# A minibinder against the strand surface of a YcgL domain

A phenylalanine on a target strand lay at the centre of the site, with side chains from two binder helices gathered around it. The target was the YcgL domain-containing protein DKT75_21625 from Pseudomonadota, and the binder was a 64-residue minibinder. All structures and outcomes were computed rather than measured, and may be mistaken.

Target sequence: MGNSVECHVYRSKFKKGMYIYLTKKDDFESIPEELRRRVGTLEFSFSFTLEESRKLMRYDTQEVIKQLQDSGFFLQMPPPETNFLDLNLHQSDGF

Starting design: SISEKTELEIKENFKNKTPEVREKVEKVIEAAKKGDKKETIKAMKILAKYAPISIDVLVDMIFN

Folding the sequences together gives this model.
């Protein structure tokens, strides 16, 4: 049987590139208190259904689904700077 | 190119936004339908200036 989980994605206004996924919209109580303080104010971004067959760029989909099902949240860390698609001019070492 | 299911899911997420934001969403969808990955990401970055958007999620949704 395929697994899926509803994801409500929020952007941290203070930690650029940091996002929190919640299984229930606005259920911030699922987030551990210390993490809530670190991410600060959250701004709703996007909702989608995460299916097992969906490939994520930086994470194992099944691991993300499991954490969302177990804890009600998933923390997405900011991407490394080297993931910029148009970052060729910022390779200062070879410039 | 973008699937019909993904297009509808994106449009639903932005249906209650201002006409300006919805216009930016349509630009993302238009570029994605053409299969132009570079233009699609450019349009996503523009949308992010007007709305809190997870670009990583949209890239995964559009290009998977």
């Amino acid at each position: 049987m395929g697994n899926s989980v509803e994801c409500h994605v929020y952007r941290s206004k203070f930690k650029k590139g940091m996002y929190i996924y919640l299984t229930k919209k606005d259920d911030f109580e699922s987030i551990p208190e210390e993490l809530r303080r670190r991410v600060g104010t959250l701004e709703f971004s996007f909702s989608f259904t995460l299916e097992e067959s969906r490939k994520l760029m930086r994470y194992d989909t099944q691991e993300v689904i499991k954490q969302l099902q177990d804890s009600g949240f998933f923390l997405q860390m900011p991407p490394p700077e080297t993931n910029f698609l148009d970052l060729n001019l910022h390779q200062s070492d070879g410039f | 190119s973008i699937s019909e299911k993904t297009e509808l899911e994106i449009k639903e997420n932005f249906k209650n936004k201002t006409p300006e934001v919805r216009e930016k969403v349509e630009k993302v969808i238009e570029a994605a339908k053409k299969g132009d990955k570079k233009e699609t990401i450019k349009a996503m970055k523009i949308l992010a200036k007007y709305a809190p958007i997870s670009i990583d999620v949209l890239v995964d949704m559009i290009f998977n």

That phenylalanine, target F46, met binder N13 and F14 from helix 1 and V57, L58 and M61 from helix 4. Target F48 extended the hydrophobic patch, while the binder loop before helix 4 lay against target Y19, E43 and S45. Each trial modified the working design, the best so far, and was compared with it.

## Helix 4 and the preceding loop

The first trial, S54→L + D60→W, ranked lower than the start. Binder S54 had rested on target Y19 and made a backbone hydrogen bond to S45, while binder D60 had packed against target L56 and M57 and bonded to the M57 backbone. The variant had no reliable pose. Losing the aspartate's bond may have mattered, but neither mutation was tested alone.

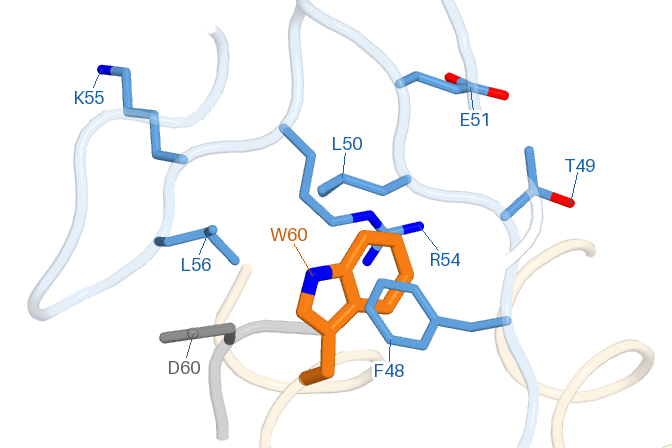
D60→W overlaid on the earlier pose near target R54, K55 and L56, with the old side chain gray, the new one orange and target residues blue. Each close-up shows one of several predicted models, with close polar atoms joined by dashes; some don't hold up in repeat predictions, and the text doesn't count them.

Computed binding also went down with I53→V + V57→Y + D60→W. Binder I53 had only grazed the target, whereas V57 had sat against target V9, F46 and F48. No dependable complex emerged, perhaps because the added aromatic rings crowded helix 4 away from the strands.

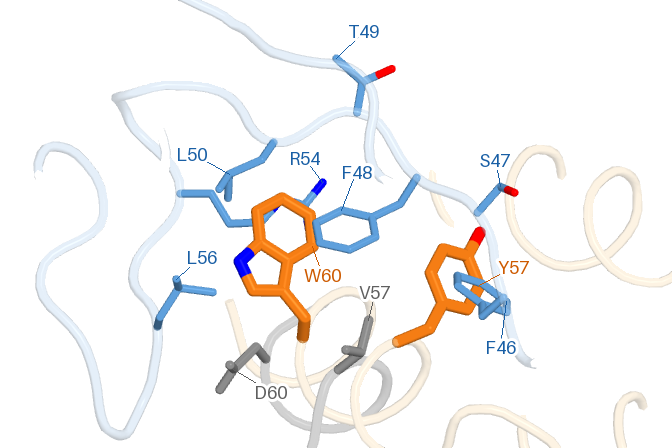
V57→Y and D60→W overlaid on the earlier pose near target F46, F48 and L56.

V59→S + M61→L was predicted to be advantageous, and the variant became the working design. Binder position 59 gave up its contact with target M57. The new leucine kept methionine's packing on target F46 and F48, adding contact and a backbone hydrogen bond with target R54, while binder S54 lost its bond to target S45. The less flexible leucine may have fitted the patch better, although the serine's share was unknown.

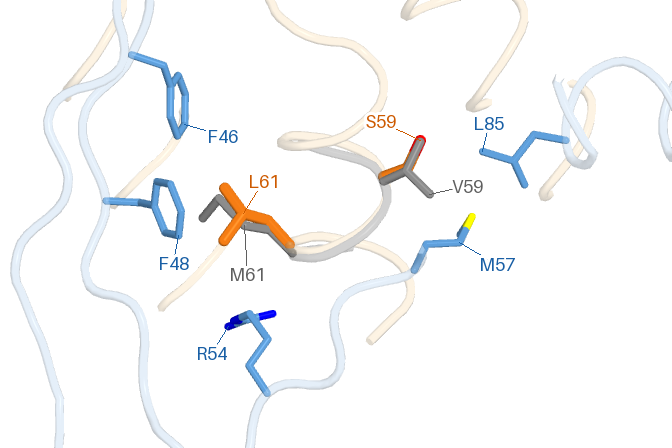
V59→S and M61→L with target F46, F48, R54 and M57.

With T18→P + S54→D + V57→L, computed binding went up sharply, and all three mutations were carried forward. Binder D54 stayed against target Y19 and gained a hydrogen bond to Q76, whose amide can donate to a carboxylate. Binder L57 touched target F48 as valine had, and loop position 18 still made no lasting contact. Binder D56 lost its salt bridge to target R58, and binder D60 a backbone bond to target R54. The Q76 bond, a larger hydrophobic side chain and a stiffer loop could each have outweighed these losses.

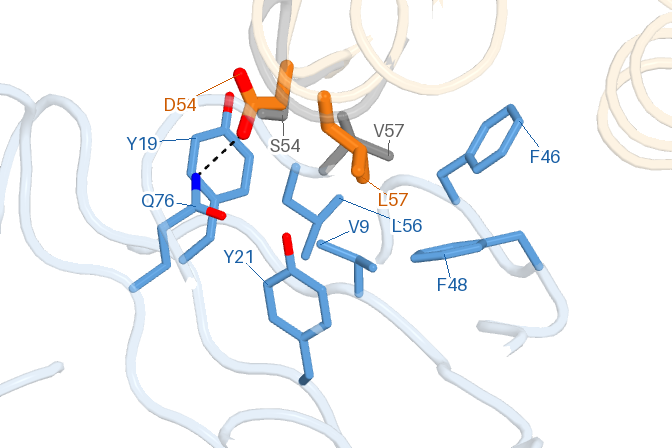
S54→D and V57→L with target Y19, Y21, F48 and Q76.

## Helix 1 and the aromatic patch

E9→Y + P52→R + L61→Y ranked far lower. Binder E9 had lain on target F48, hydrogen-bonded to the T49 backbone and formed a salt bridge with R54. Binder P52 had held the loop against target E43 and S45, and binder L61 had covered both phenylalanines. With all these contacts altered and no trustworthy pose, the cause remained unassigned.

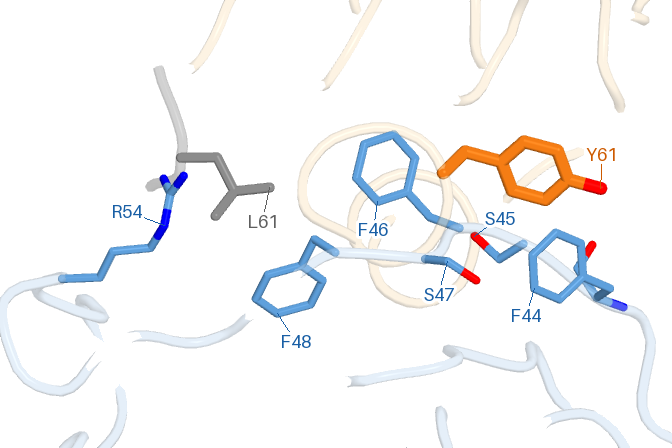
L61→Y overlaid on the earlier pose near target F46, F48 and R54.

The next trial, K5→E + L61→Y, was predicted to be severely damaging. At binder position 5, a salt bridge with target E51 became a close approach of negative charges. Binder Y61 retained target F48 and R54 but left F46. Binder E9 lost target F48 and T49, and binder F14 lost target F46, despite new contacts from binder D54 and L57. Repulsion, the tyrosine's bulk or both may have displaced helix 1.

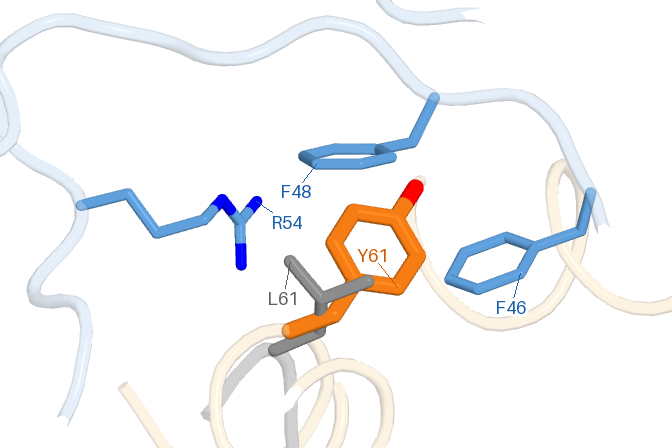
L61→Y with target F46, F48 and R54.

## The polar rim and neighbouring contacts

Computed binding fell steeply with E9→L + N64→T. Leucine could reproduce neither the hydrogen bond nor the salt bridge of binder E9. The binder's terminal N64 had touched target K55 and bonded to its backbone. The variant could not be placed reliably, so lost polar pairing was only a plausible explanation.

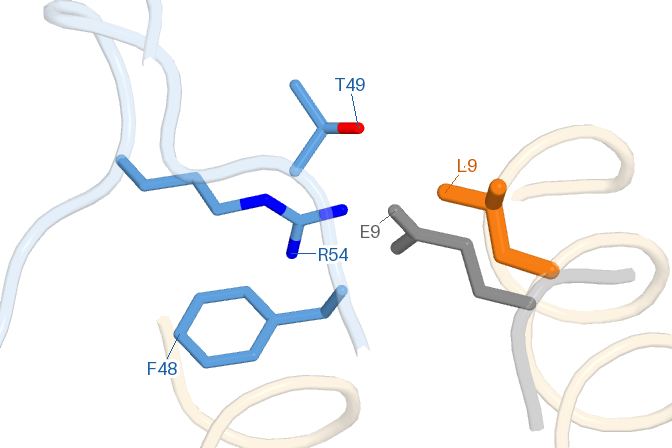
E9→L overlaid on the earlier pose near target F48, T49 and R54.

D54→I + N64→D ranked far below the working design and gave no convincing complex. Isoleucine had no polar side-chain group for target Q76. Aspartate, although opposite in charge to target K55, lacked the amide donor that had probably engaged its backbone.

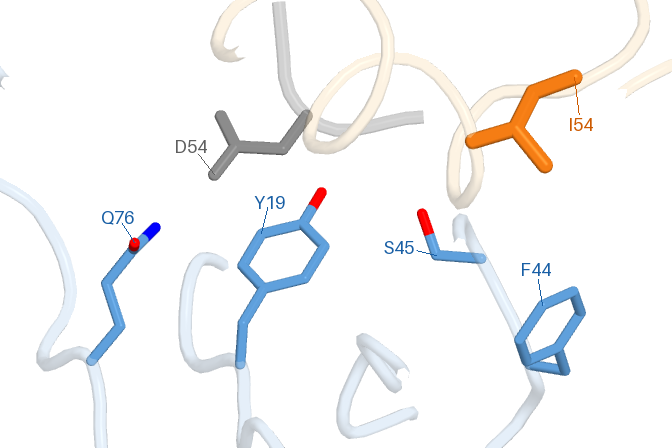
D54→I overlaid on the earlier pose near target Y19, S45 and Q76.

K5→R + L58→N was predicted to be highly damaging, and its binding mode was unresolved. Arginine preserved the positive charge that had paired with target E51, whereas asparagine put a polar amide where binder L58 had covered target F46. The second mutation was chemically the likelier cause, though it was not isolated.

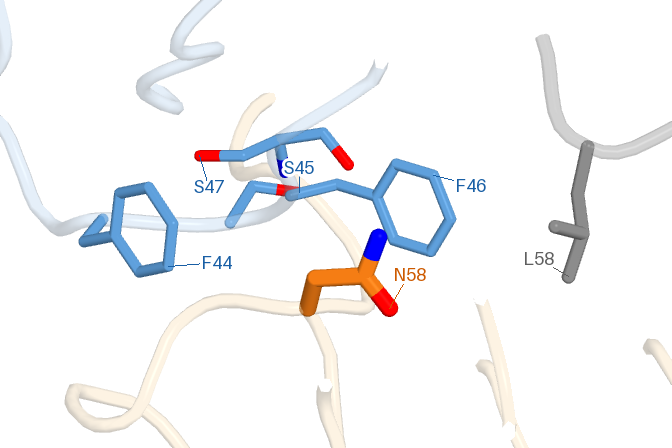
L58→N overlaid on the earlier pose near target S45, F46 and S47.

D54→N + N64→Q ranked higher, and both mutations entered the working design. Binder N54 kept the packing on target Y19 and the bond to Q76, suggesting that this position needed no negative charge. Binder Q64 only brushed target K55, and binder L61 lost its contact with target F46 and its backbone bond to R54. These contacts did not explain the gain.

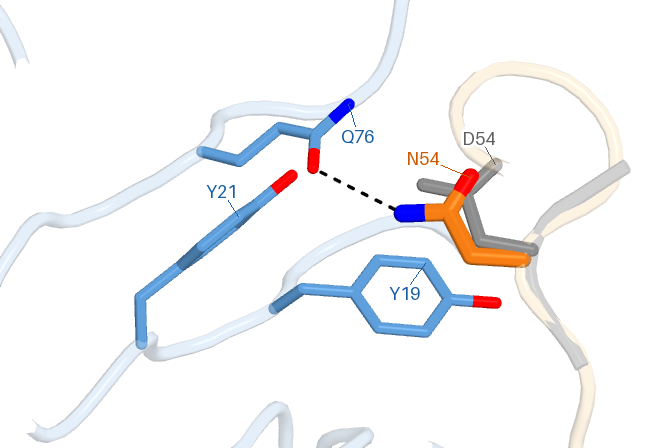
D54→N with target Y19, Y21 and Q76.

## Side chains facing the target's rings

With L57→K + L61→R, computed binding went down greatly. Binder L57 had packed against target Y21 and F48, and binder L61 against target F48 and R54. No secure pose was found. Burying charges against aromatic rings, close to the target's own arginine, was probably costly.

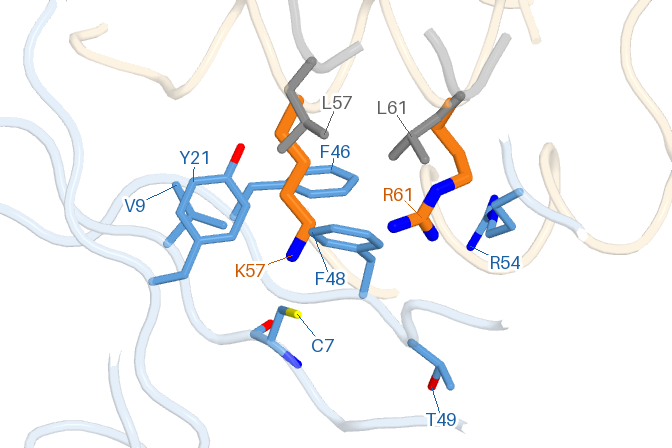
L57→K and L61→R overlaid on the earlier pose near target Y21, F48 and R54.

E9→P + L61→F ranked much lower, with no reliable placement. Proline removed the carboxylate that had engaged target T49 and R54 and may have distorted helix 1. Phenylalanine preserved the hydrophobicity of binder position 61 but may have been too large beside target F48.

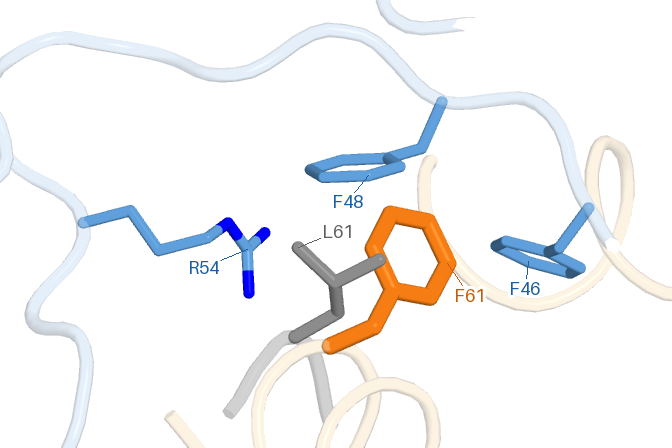
L61→F with target F46, F48 and R54.

The pair N54→Y + Q64→N was predicted to be strongly damaging and left the pose uncertain. Binder Q64 had scarcely reached target K55, and earlier working designs had accommodated asparagine there. Suspicion therefore fell on the tyrosine, which may have been unable to fit against target Y19 while bonding to Q76.

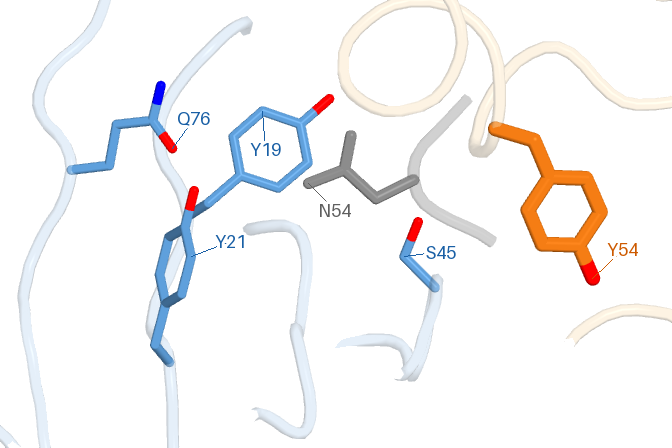
N54→Y with target Y19, Y21 and Q76.

Computed binding dropped sharply after F14→S + L57→T. Binder S14 no longer made steady contact, and binder I10 and L58 also lost their hold on target F46. Binder T57 hydrogen-bonded to target Y21 and touched Y21, F46 and F48, while binder D56 and L61 regained target R58 and F46, respectively. These gains apparently could not replace the packing of larger hydrophobic side chains.

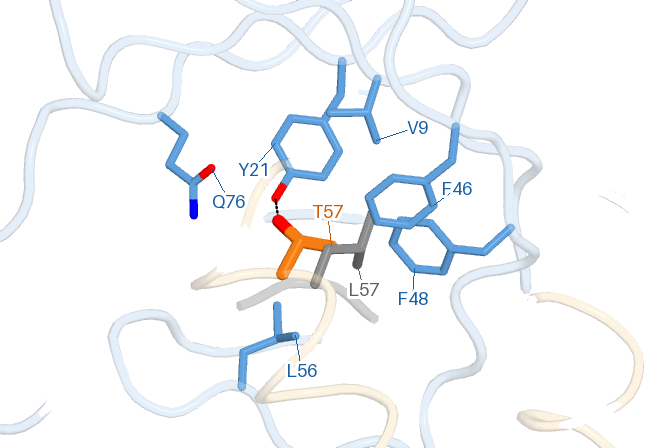
L57→T with target Y21, F46 and F48.

## Acidic side chains at the target backbone

I53→V + D60→I ranked far lower and yielded no dependable complex. In the working design, binder I53 made a backbone hydrogen bond to target Y19, which valine could in principle retain. Isoleucine at binder position 60, like tryptophan earlier, could not accept a side-chain hydrogen bond from the target M57 backbone, a possible common cause.

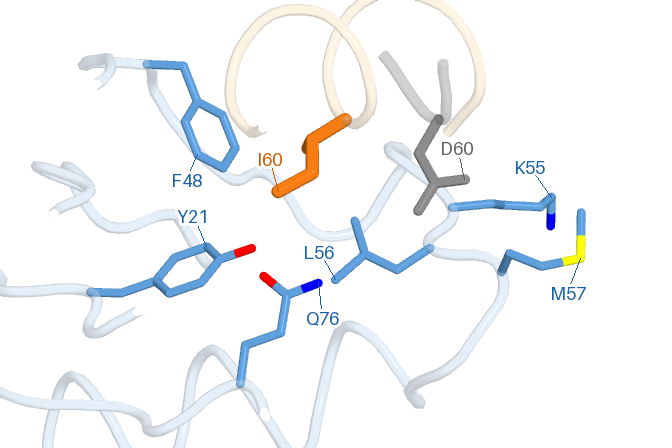
D60→I overlaid on the earlier pose near target K55, L56 and M57.

E9→Y + L61→W was predicted to be very damaging. It removed the binder glutamate that had paired with target T49 and R54 and enlarged the side chain facing target F48. Without a credible pose, lost charge pairing and crowding remained inferences.

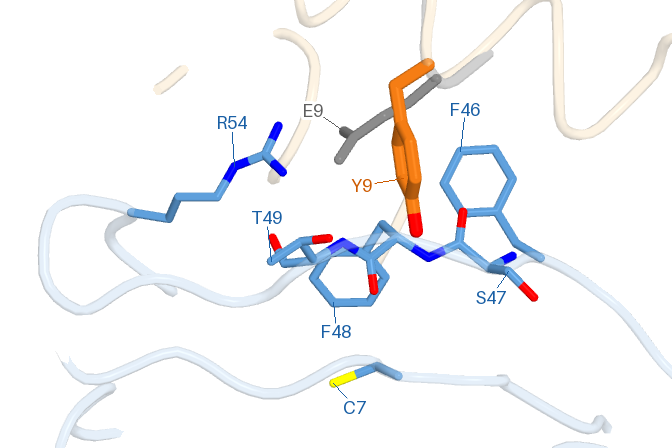
E9→Y overlaid on the earlier pose near target F48, T49 and R54.

## The interface as a whole

The best design combined T18→P + S54→N + V57→L + V59→S + M61→L + N64→Q. It ranked far higher than the start, and its interface was predicted with confidence.

Final design: SISEKTELEIKENFKNKPPEVREKVEKVIEAAKKGDKKETIKAMKILAKYAPINIDLLSDLIFQ

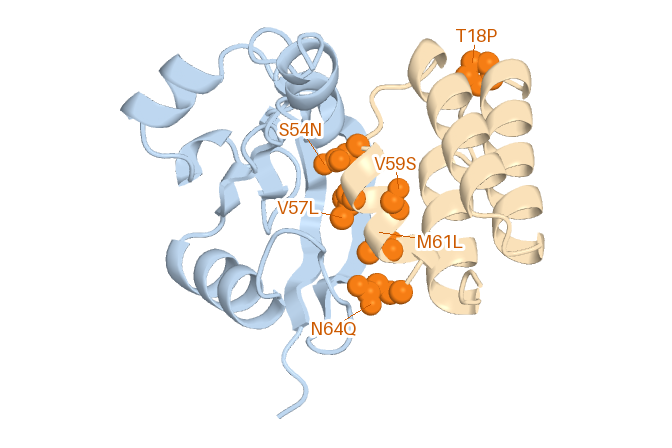
The whole final complex, with the target pale blue, the binder pale orange and side chains that differ from the start as orange spheres.

Because mutations always came in groups, preferences at single positions were inferred. The predictions favored hydrophobic cover for the target's rings: binder I10, F14 and L58 on target F46, binder L57 on target Y21 and F48, and binder L61 on target F48 and R54.

Around this core, they favored a small polar side chain at binder position 54, asparagine or aspartate, bonded to target Q76. They also favored keeping binder E9 for target T49 and R54, binder D60 for the target M57 backbone, and binder K5 opposite target E51. Binder N13 and P52 supplied further hydrogen bonds along the target strand.

The changes to avoid, on these predictions, were aromatic or charged residues at binder positions 57 and 61, polar replacements at 14, 57 and 58, bulky or nonpolar ones at 54, a negative charge at 5, and loss of the carboxylates at 9 and 60.